Researcher: The target is competence protein ComFB from Bacillales.

Target sequence: MTEPILVNVTEEIVHGLVRFLLFGPEYQTFCHCEKCEMEIAAYTLNRLPSNYVSTAEAREEVYNKLNNPIYISLLNKEIIRAIYAVGKSQNHS

Starting nanobody, numbered sequentially along the chain: QVQLVESGGALVQPGGSLRLSCAASGRTAGIIFMTWYRQAPGKEREWVAYISWSTGSTAYEDSVKGRFTISRDDARNTVYLQMNSLKPEDTAVYYCAADWVGRGGFHPYWGQGTQVTVSS

A model of the two together, with the target as the first chain:
């Protein structure tokens, strides 16, 4: 028996893909600070359905279900939109 | 895009301890969680422990709970499996896997494994 968890699978995925895109070649001129990462992630997450799970088994099942071209396309579109929305309006220190 | 290298496997006496390492290199920014698996000769590969990159949450298979601890380097490129109170039943090749997301979707990456043998 494993310890119970409470995990939003969408949040894990968005966090990873935001980092992947920002540290990639296309967005080198955008701010990479933690505040901007979190704002991009928050913007994206507020536009996607959540996927909360309470076991490691359920987490894996949701993960496999979301690994499809339709969802992946939506995810990329929403994150790129968020990068530009946050990057155009950000003023920070 | 990601390479995983396990190390730390050895021959150890029952009751002993080992610490396995899994070093990740390449496009590691897309890693979302890492998992340890093991496979004994003639048996199916089984899940052992995982750690989430976003929350740090961990989970363990029942047979290792209380004896094994998964952790990660603050730099986020290396994951450890501390194995205490080792038993002959823990003898296996231990593999780390990373679940990773990139522009094209989700992809698991696997290391080549490290042998752990618990025997007197």
């Amino acid at each position: 028996m494993t310890e119970p968890i409470l995990v939003n699978v969408t949040e894990e995925i968005v966090h990873g893909l935001v980092r992947f895109l920002l540290f990639g070649p296309e967005y080198q001129t955008f701010c990479h600070c933690e505040k901007c990462e979190m704002e991009i992630a928050a913007y994206t997450l507020n536009r996607l359905p959540s996927n909360y799970v309470s076991t490691a088994e359920a987490r894996e099942e949701v993960y496999n279900k979301l690994n499809n071209p339709i969802y992946i396309s939506l995810l990329n579109k929403e994150i790129i939109r968020a990068i530009y929305a946050v990057g155009k309006s950000q003023n920070h220190s | 895009q990601v390479q995983l290298v396990e190390s730390g496997g050895a021959l150890v006496q029952p009751g002993g301890s080992l610490r396995l390492s899994c070093a990740a290199s390449g496009r590691t920014a897309g890693i979302i969680f890492m998992t340890w698996y093991r496979q004994a000769p003639g048996k199916e590969r089984e899940w052992v422990a995982y750690i989430s990159w976003s929350t740090g949450s961990t989970a363990y298979e029942d047979s290792v709970k209380g004896r094994f601890t998964i952790s990660r380097d603050d730099a986020r490129n290396t994951v450890y499996l501390q194995m205490n109170s080792l038993k002959p039943e823990d003898t296996a090749v231990y593999y780390c896997a990373a679940d990773w997301v990139g522009r094209g979707g989700f992809h698991p990456y696997w290391g080549q494994g490290t042998q752990v043998t618990v025997s007197s």

Modeller: Every structure and binding outcome here is predicted from a modelled interface, not measured.

Researcher: What does I32T do in CDR1?

Modeller: Predicted binding is unchanged, so the parent stays. Ile32 lies against the target's Glu12 and Tyr63, whereas the smaller threonine reaches only Glu12, at no apparent cost.

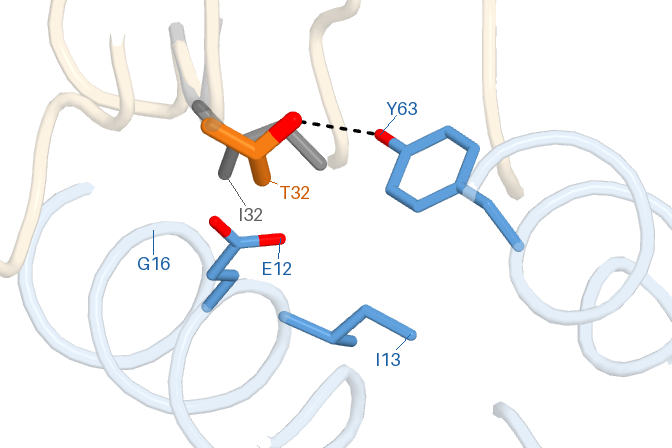
I32T, with the old side chain gray, the new one orange, and target residues including Glu12 and Tyr63 blue. Only one of the repeated predictions is pictured each time, with dashes for its possible hydrogen bonds; the text counts only contacts that most of the models share.

Researcher: And F106Y in CDR3?

Modeller: It is predicted to be tolerated, but is not kept. Phe106 nestles among the target's Ile13, Tyr63, Leu66, Asn67 and Ile72. Tyrosine loses the aliphatic partners but retains Tyr63 and the backbone hydrogen bond to Asn67, which may be enough.

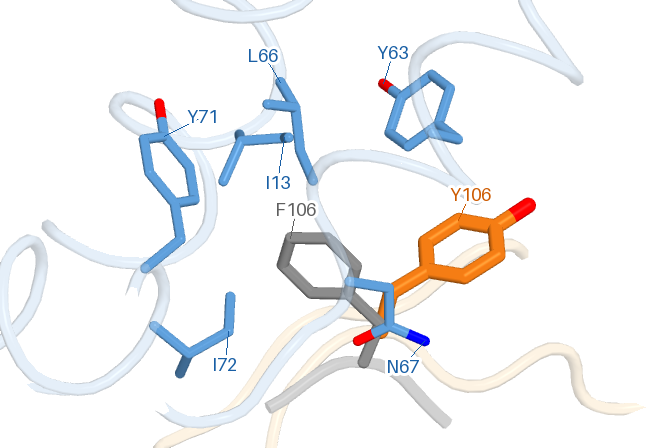
F106Y among target Ile13, Tyr63, Leu66, Asn67 and Ile72.

Researcher: How does R103N/P108R, also in CDR3, fare?

Modeller: It gives a large predicted gain and becomes the parent. Pro108 has no stable partner, while Arg108 forms a salt bridge with target Glu60. Asn103 trades a salt bridge to target Glu26 for contact with Phe20, keeping its backbone hydrogen bond to Asn76. The new charge pair is a plausible cause, but neither mutation is tested alone.

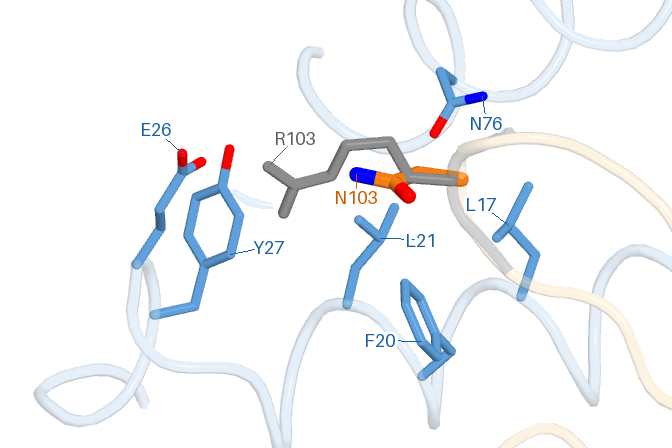
R103N near target Phe20, Glu26 and Asn76.

Researcher: What about I32L/G102P, spanning CDR1 and CDR3?

Modeller: The variant is predicted to bind far worse and is dropped. In the parent, Ile32 meets target Glu12 and Tyr63, and Gly102 grazes Leu17 and Phe20. The variant cannot be placed reliably, so its contacts are unknown. Proline may restrict a loop that needs glycine's freedom, though leucine could contribute.

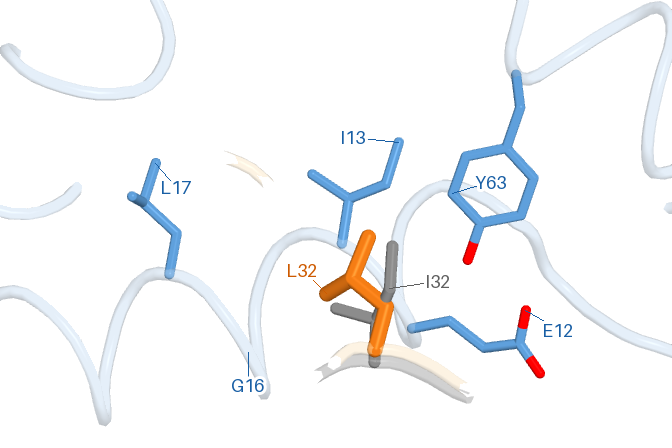
I32L with target Glu12, Ile13 and Tyr63.

Researcher: And S54K/T58E in CDR2?

Modeller: The predicted effect is neutral, and the parent stands. Lys54 keeps serine's contact with target His15, reaches Met38 and pairs with Glu37, but also approaches the positive Arg19. Attraction and repulsion may cancel. Binder position 58 only brushes target Glu3 and Ile5 either way.

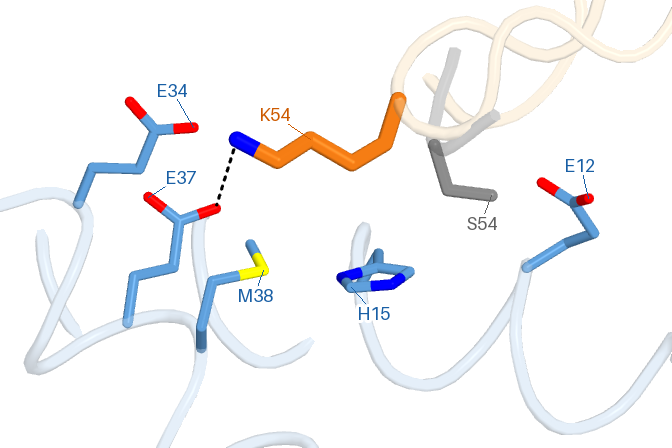
S54K near target His15, Glu37 and Met38.

Researcher: What happens with T58I/G105R, in CDR2 and CDR3?

Modeller: That is a predicted loss, so neither is kept. Position 58 remains peripheral, and Arg105 merely skims target Ile72, where glycine skims Asn67 too. Nearby, the binder's Asn103 loses its hold on target Phe20 and Asn76, suggesting that the bulky arginine disturbs CDR3.

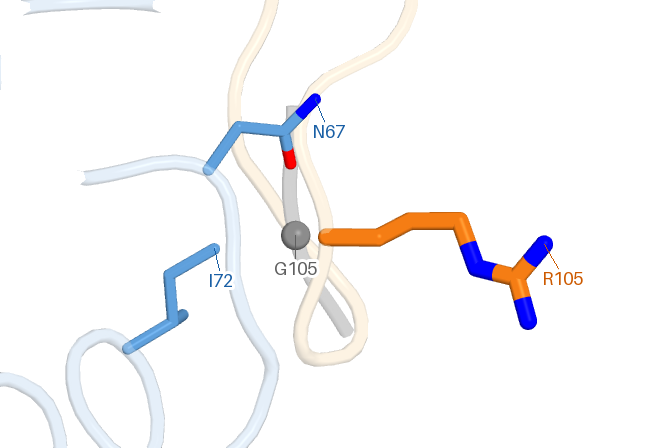
G105R beside target Asn67 and Ile72.

Researcher: How about I32W in CDR1?

Modeller: It is inferior by the score, and Ile32 stays. Tryptophan adds target Ile13 and Arg59 to isoleucine's partners. However, the binder's Arg27 loses its hydrogen bond to the target's Phe20 backbone, and binder Phe33 leaves target Tyr63. The large ring seems to fit at its neighbours' expense.

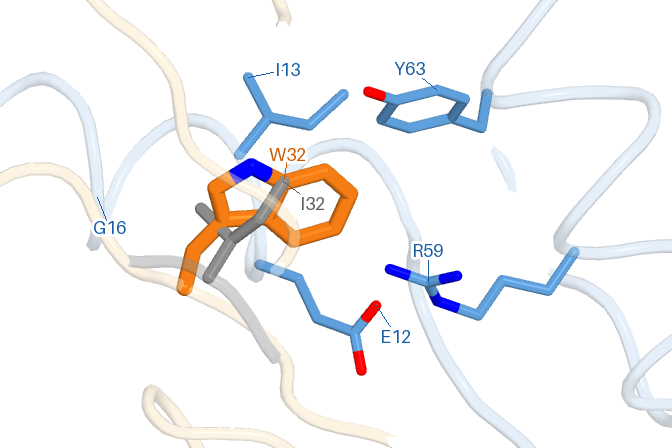
I32W with target Glu12, Ile13, Arg59 and Tyr63.

Researcher: And next door, F33S?

Modeller: This variant is predicted to bind better and becomes the parent. Phenylalanine rests against target Arg59 and Tyr63, whereas serine hydrogen-bonds to Arg59. The binder's Asp99 also gains a salt bridge to that arginine, although binder Arg108 now sits near its like charge. Removing the ring probably lets polar partners gather around the target's charged side chain.

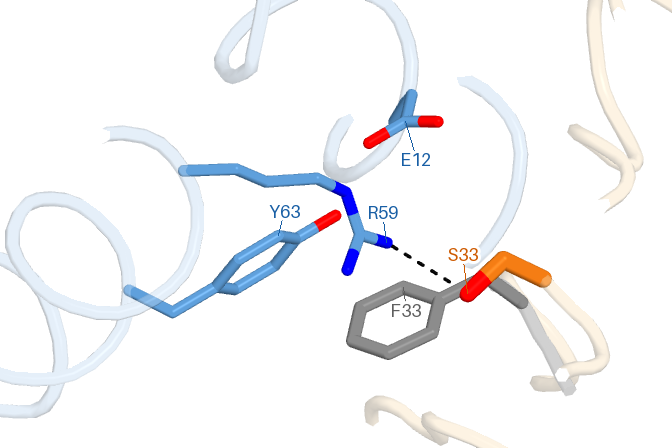
F33S near target Glu12, Arg59 and Tyr63.

Researcher: What does T55S do in CDR2?

Modeller: It ties with the parent by the score and is not adopted. Both side chains hardly reach target Glu11, so threonine's methyl group appears to matter little.

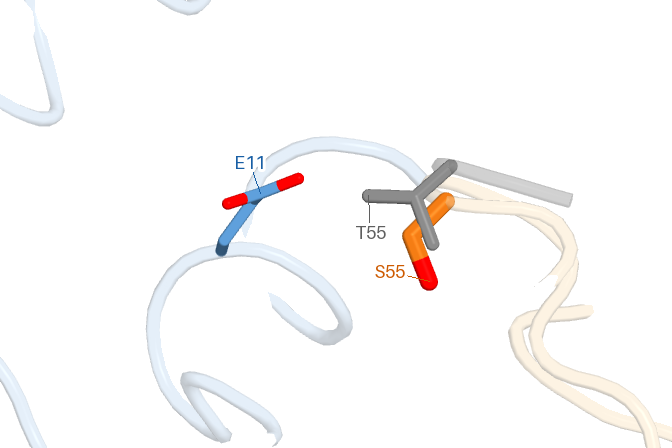
T55S beside target Glu11.

Researcher: What about leucines in CDR1 and CDR3, I32L/N103L?

Modeller: The predicted effect is strongly negative, so the parent stays. Leu32 keeps target Tyr63 but exchanges Glu12 for Ile13. Leu103 still meets target Phe20 but loses the hydrogen bond to Asn76. That bond uses the binder's backbone, so its loss suggests a shifted loop, though either mutation could be responsible for the outcome.

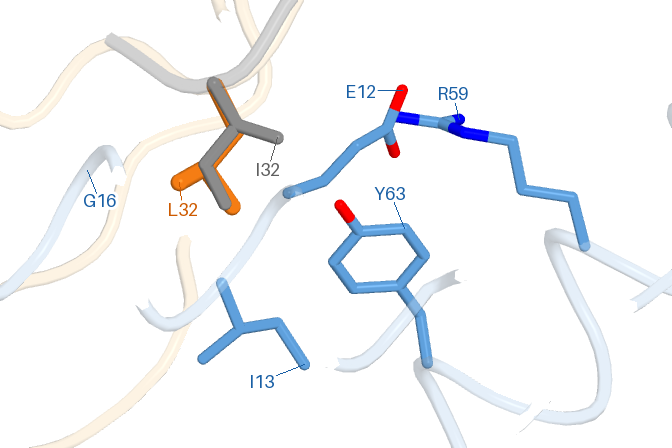
I32L with target Glu12, Ile13, Arg59 and Tyr63.

Researcher: And S33F/D99F, in the same two loops?

Modeller: It brings a large predicted loss and is discarded. Target Arg59 loses both the hydrogen bond from Ser33 and the salt bridge from Asp99. Both rings lean on target Tyr63, Phe33 also touches Arg59, and binder Tyr50 picks up a hydrogen bond to that arginine. These apparently cannot replace the polar pair.

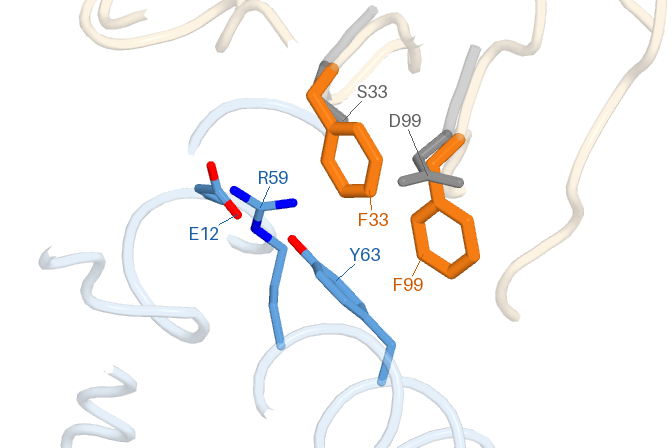
S33F/D99F near target Glu12, Arg59 and Tyr63.

Researcher: How does T55N in CDR2 compare?

Modeller: Predicted binding is about the same, and Thr55 remains. Asparagine, like threonine, only grazes target Glu11. The binder's Trp53 loses contact with target His15 without evident penalty.

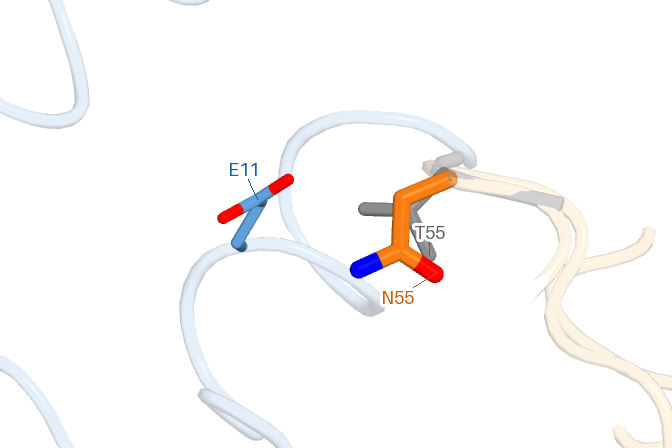
T55N beside target Glu11.

Researcher: What about A59Y/N103R, in CDR2 and CDR3?

Modeller: The pair is predicted to be advantageous and forms the new parent. Binder Ala59 touches only target Glu3, while tyrosine extends along Glu3, Pro4 and Ile5 and hydrogen-bonds to the Leu6 backbone. A ring with a hydroxyl can use both the nonpolar surface and the backbone of this loop. Arg103 gives up target Phe20 and regains the Glu26 salt bridge. The two contributions cannot be separated.

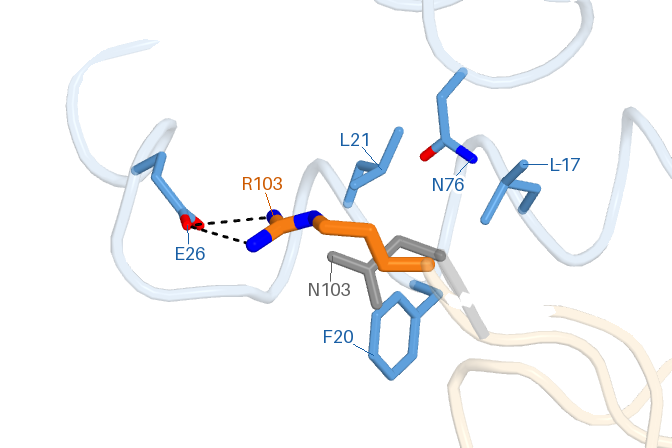
N103R near target Phe20, Glu26 and Asn76.

Researcher: And Y59L/G102E, in those loops again?

Modeller: It is predicted to bind worse and is set aside. Leu59 leaves the target's N-terminal loop for Ala56, and binder Tyr60 and Asp62 lose backbone hydrogen bonds to target Glu3 and Met1. Glu102 presses on target Phe20, which glycine only brushes, placing a charge by a nonpolar patch. Either change could hurt.

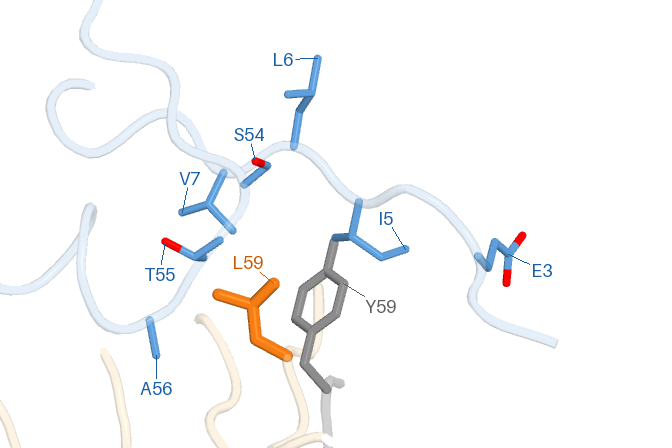
Y59L with target Glu3, Ile5, Leu6 and Ala56.

Researcher: What does Y59F do alone?

Modeller: There is no predicted change, so tyrosine stays. Without the hydroxyl, the bond to target Leu6 disappears, as do the neighbouring bonds to Glu3 and Met1. The ring instead lies against the target's Ile5, Val7, Ser54, Thr55 and Ala56, and this broad packing may compensate.

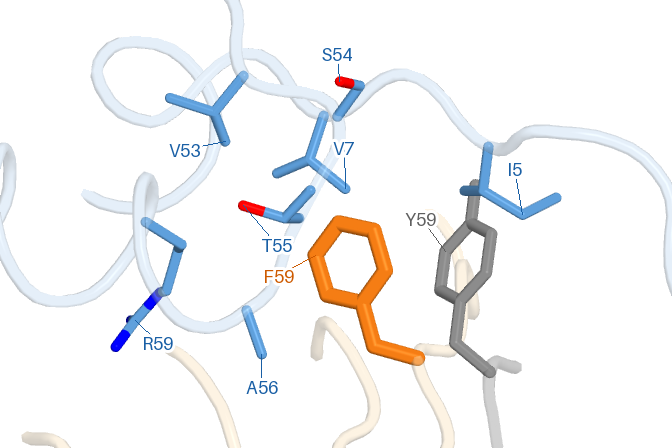
Y59F among target Ile5, Val7, Ser54, Thr55 and Ala56.

Researcher: And G102L in CDR3?

Modeller: It is far inferior by the score, and glycine is retained. Leucine makes fuller contact with target Phe20, while binder Tyr59 shifts and Asp62 loses its bond to target Met1. These contacts hardly explain so large a loss. Since proline and glutamate here also occur in losing variants, the loop probably needs glycine's small size or flexibility.

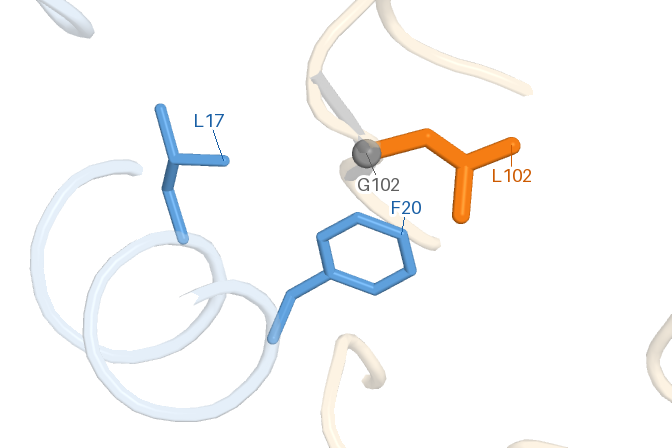
G102L beside target Leu17 and Phe20.

Researcher: How about I32W/G104I, in CDR1 and CDR3?

Modeller: This is predicted to be damaging and is not carried forward. Trp32 meets the same target residues as isoleucine now does, Glu12, Ile13 and Tyr63, and Ile104 scarcely reaches target Ile72, just like glycine. Both add bulk without new partners, and the result agrees with I32W alone.

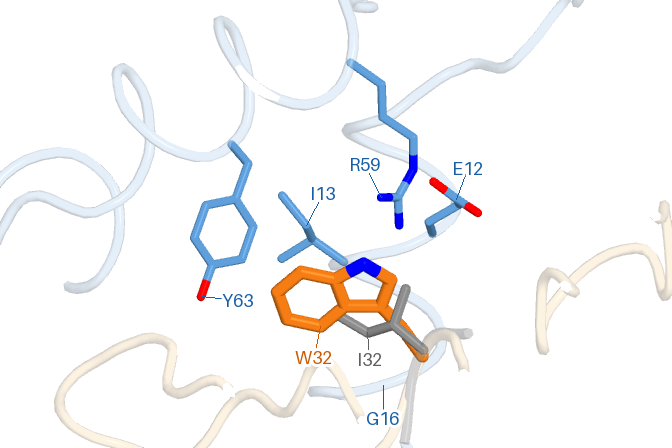
I32W near target Glu12, Ile13 and Tyr63.

Researcher: What happens with G30P/R108L, also in CDR1 and CDR3?

Modeller: The predicted loss is large, and the parent stands. No dependable bound arrangement emerges, so any explanation is inference. Leucine cannot reproduce Arg108's salt bridge with target Glu60, and proline may distort CDR1 where Gly30 passes target Gly16 and Phe20.

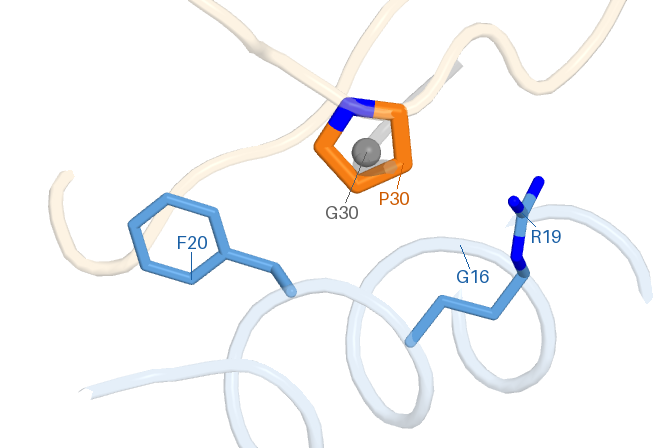
G30P with target Gly16, Arg19 and Phe20.

Researcher: And Y59L/D99R, in CDR2 and CDR3?

Modeller: The predicted effect is negative, so both are rejected. Leu59 touches target Ile5 and Ala56 but lacks the bond to Leu6, and the binder's bonds to target Met1 and Glu3 go again. Arg99 swaps aspartate's salt bridge with target Arg59 for one with Glu60 and meets Tyr63. That removes a like-charge pairing with Glu60, but apparently does not offset the losses.

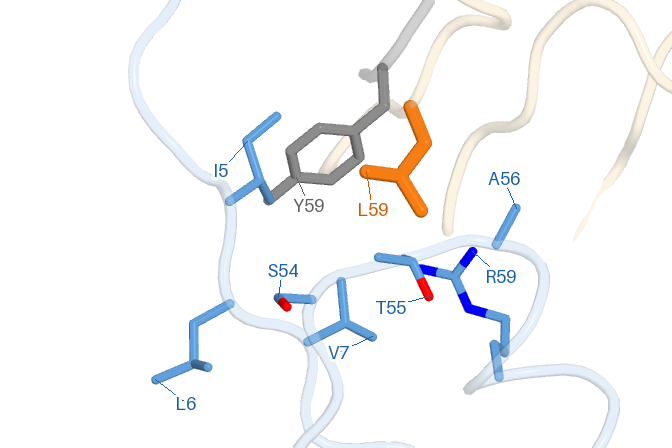
Y59L near target Ile5, Leu6, Ala56 and Arg59.

Researcher: Which design is best overall?

Modeller: The parent established by A59Y/N103R, which is predicted to bind far better than the start and has a confidently modelled interface. With Arg103 restored, its net mutations are F33S/A59Y/P108R.

Final sequence: QVQLVESGGALVQPGGSLRLSCAASGRTAGIISMTWYRQAPGKEREWVAYISWSTGSTYYEDSVKGRFTISRDDARNTVYLQMNSLKPEDTAVYYCAADWVGRGGFHRYWGQGTQVTVSS

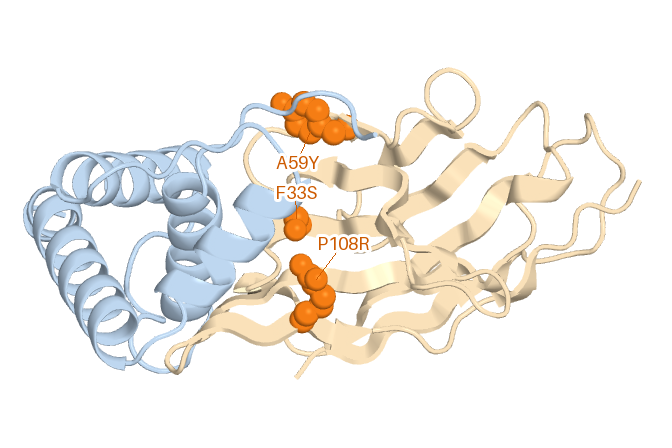
The final complex, with the target pale blue, the binder pale orange and side chains that differ from the start as orange spheres.

Researcher: What does this target want from a binder?

Modeller: The predictions favor polar partners for the target's helical Arg59 and Glu60: a small hydrogen-bonding residue at binder position 33, aspartate at 99 and arginine at 108. They also favor an aromatic ring at binder position 59, beside the target's N-terminal loop. Of the three net mutations, only F33S shows its predicted gain in isolation.

CDR3 supplies much of the nonpolar contact, with Trp100 on target Phe20, Val101 on Gly16 and Leu17, and phenylalanine or tyrosine at 106 against Tyr63. Binder Arg103 ties that loop to target Glu26 and Asn76, while binder position 55 accepts other small polar residues.

The predictions argue against replacing the binder's Gly102, putting tryptophan at 32 or stripping target Arg59 of its polar partners. Leucine at binder position 59 and replacements of Gly30, Gly104 or Gly105 also look unfavorable, though that evidence comes only from paired mutations.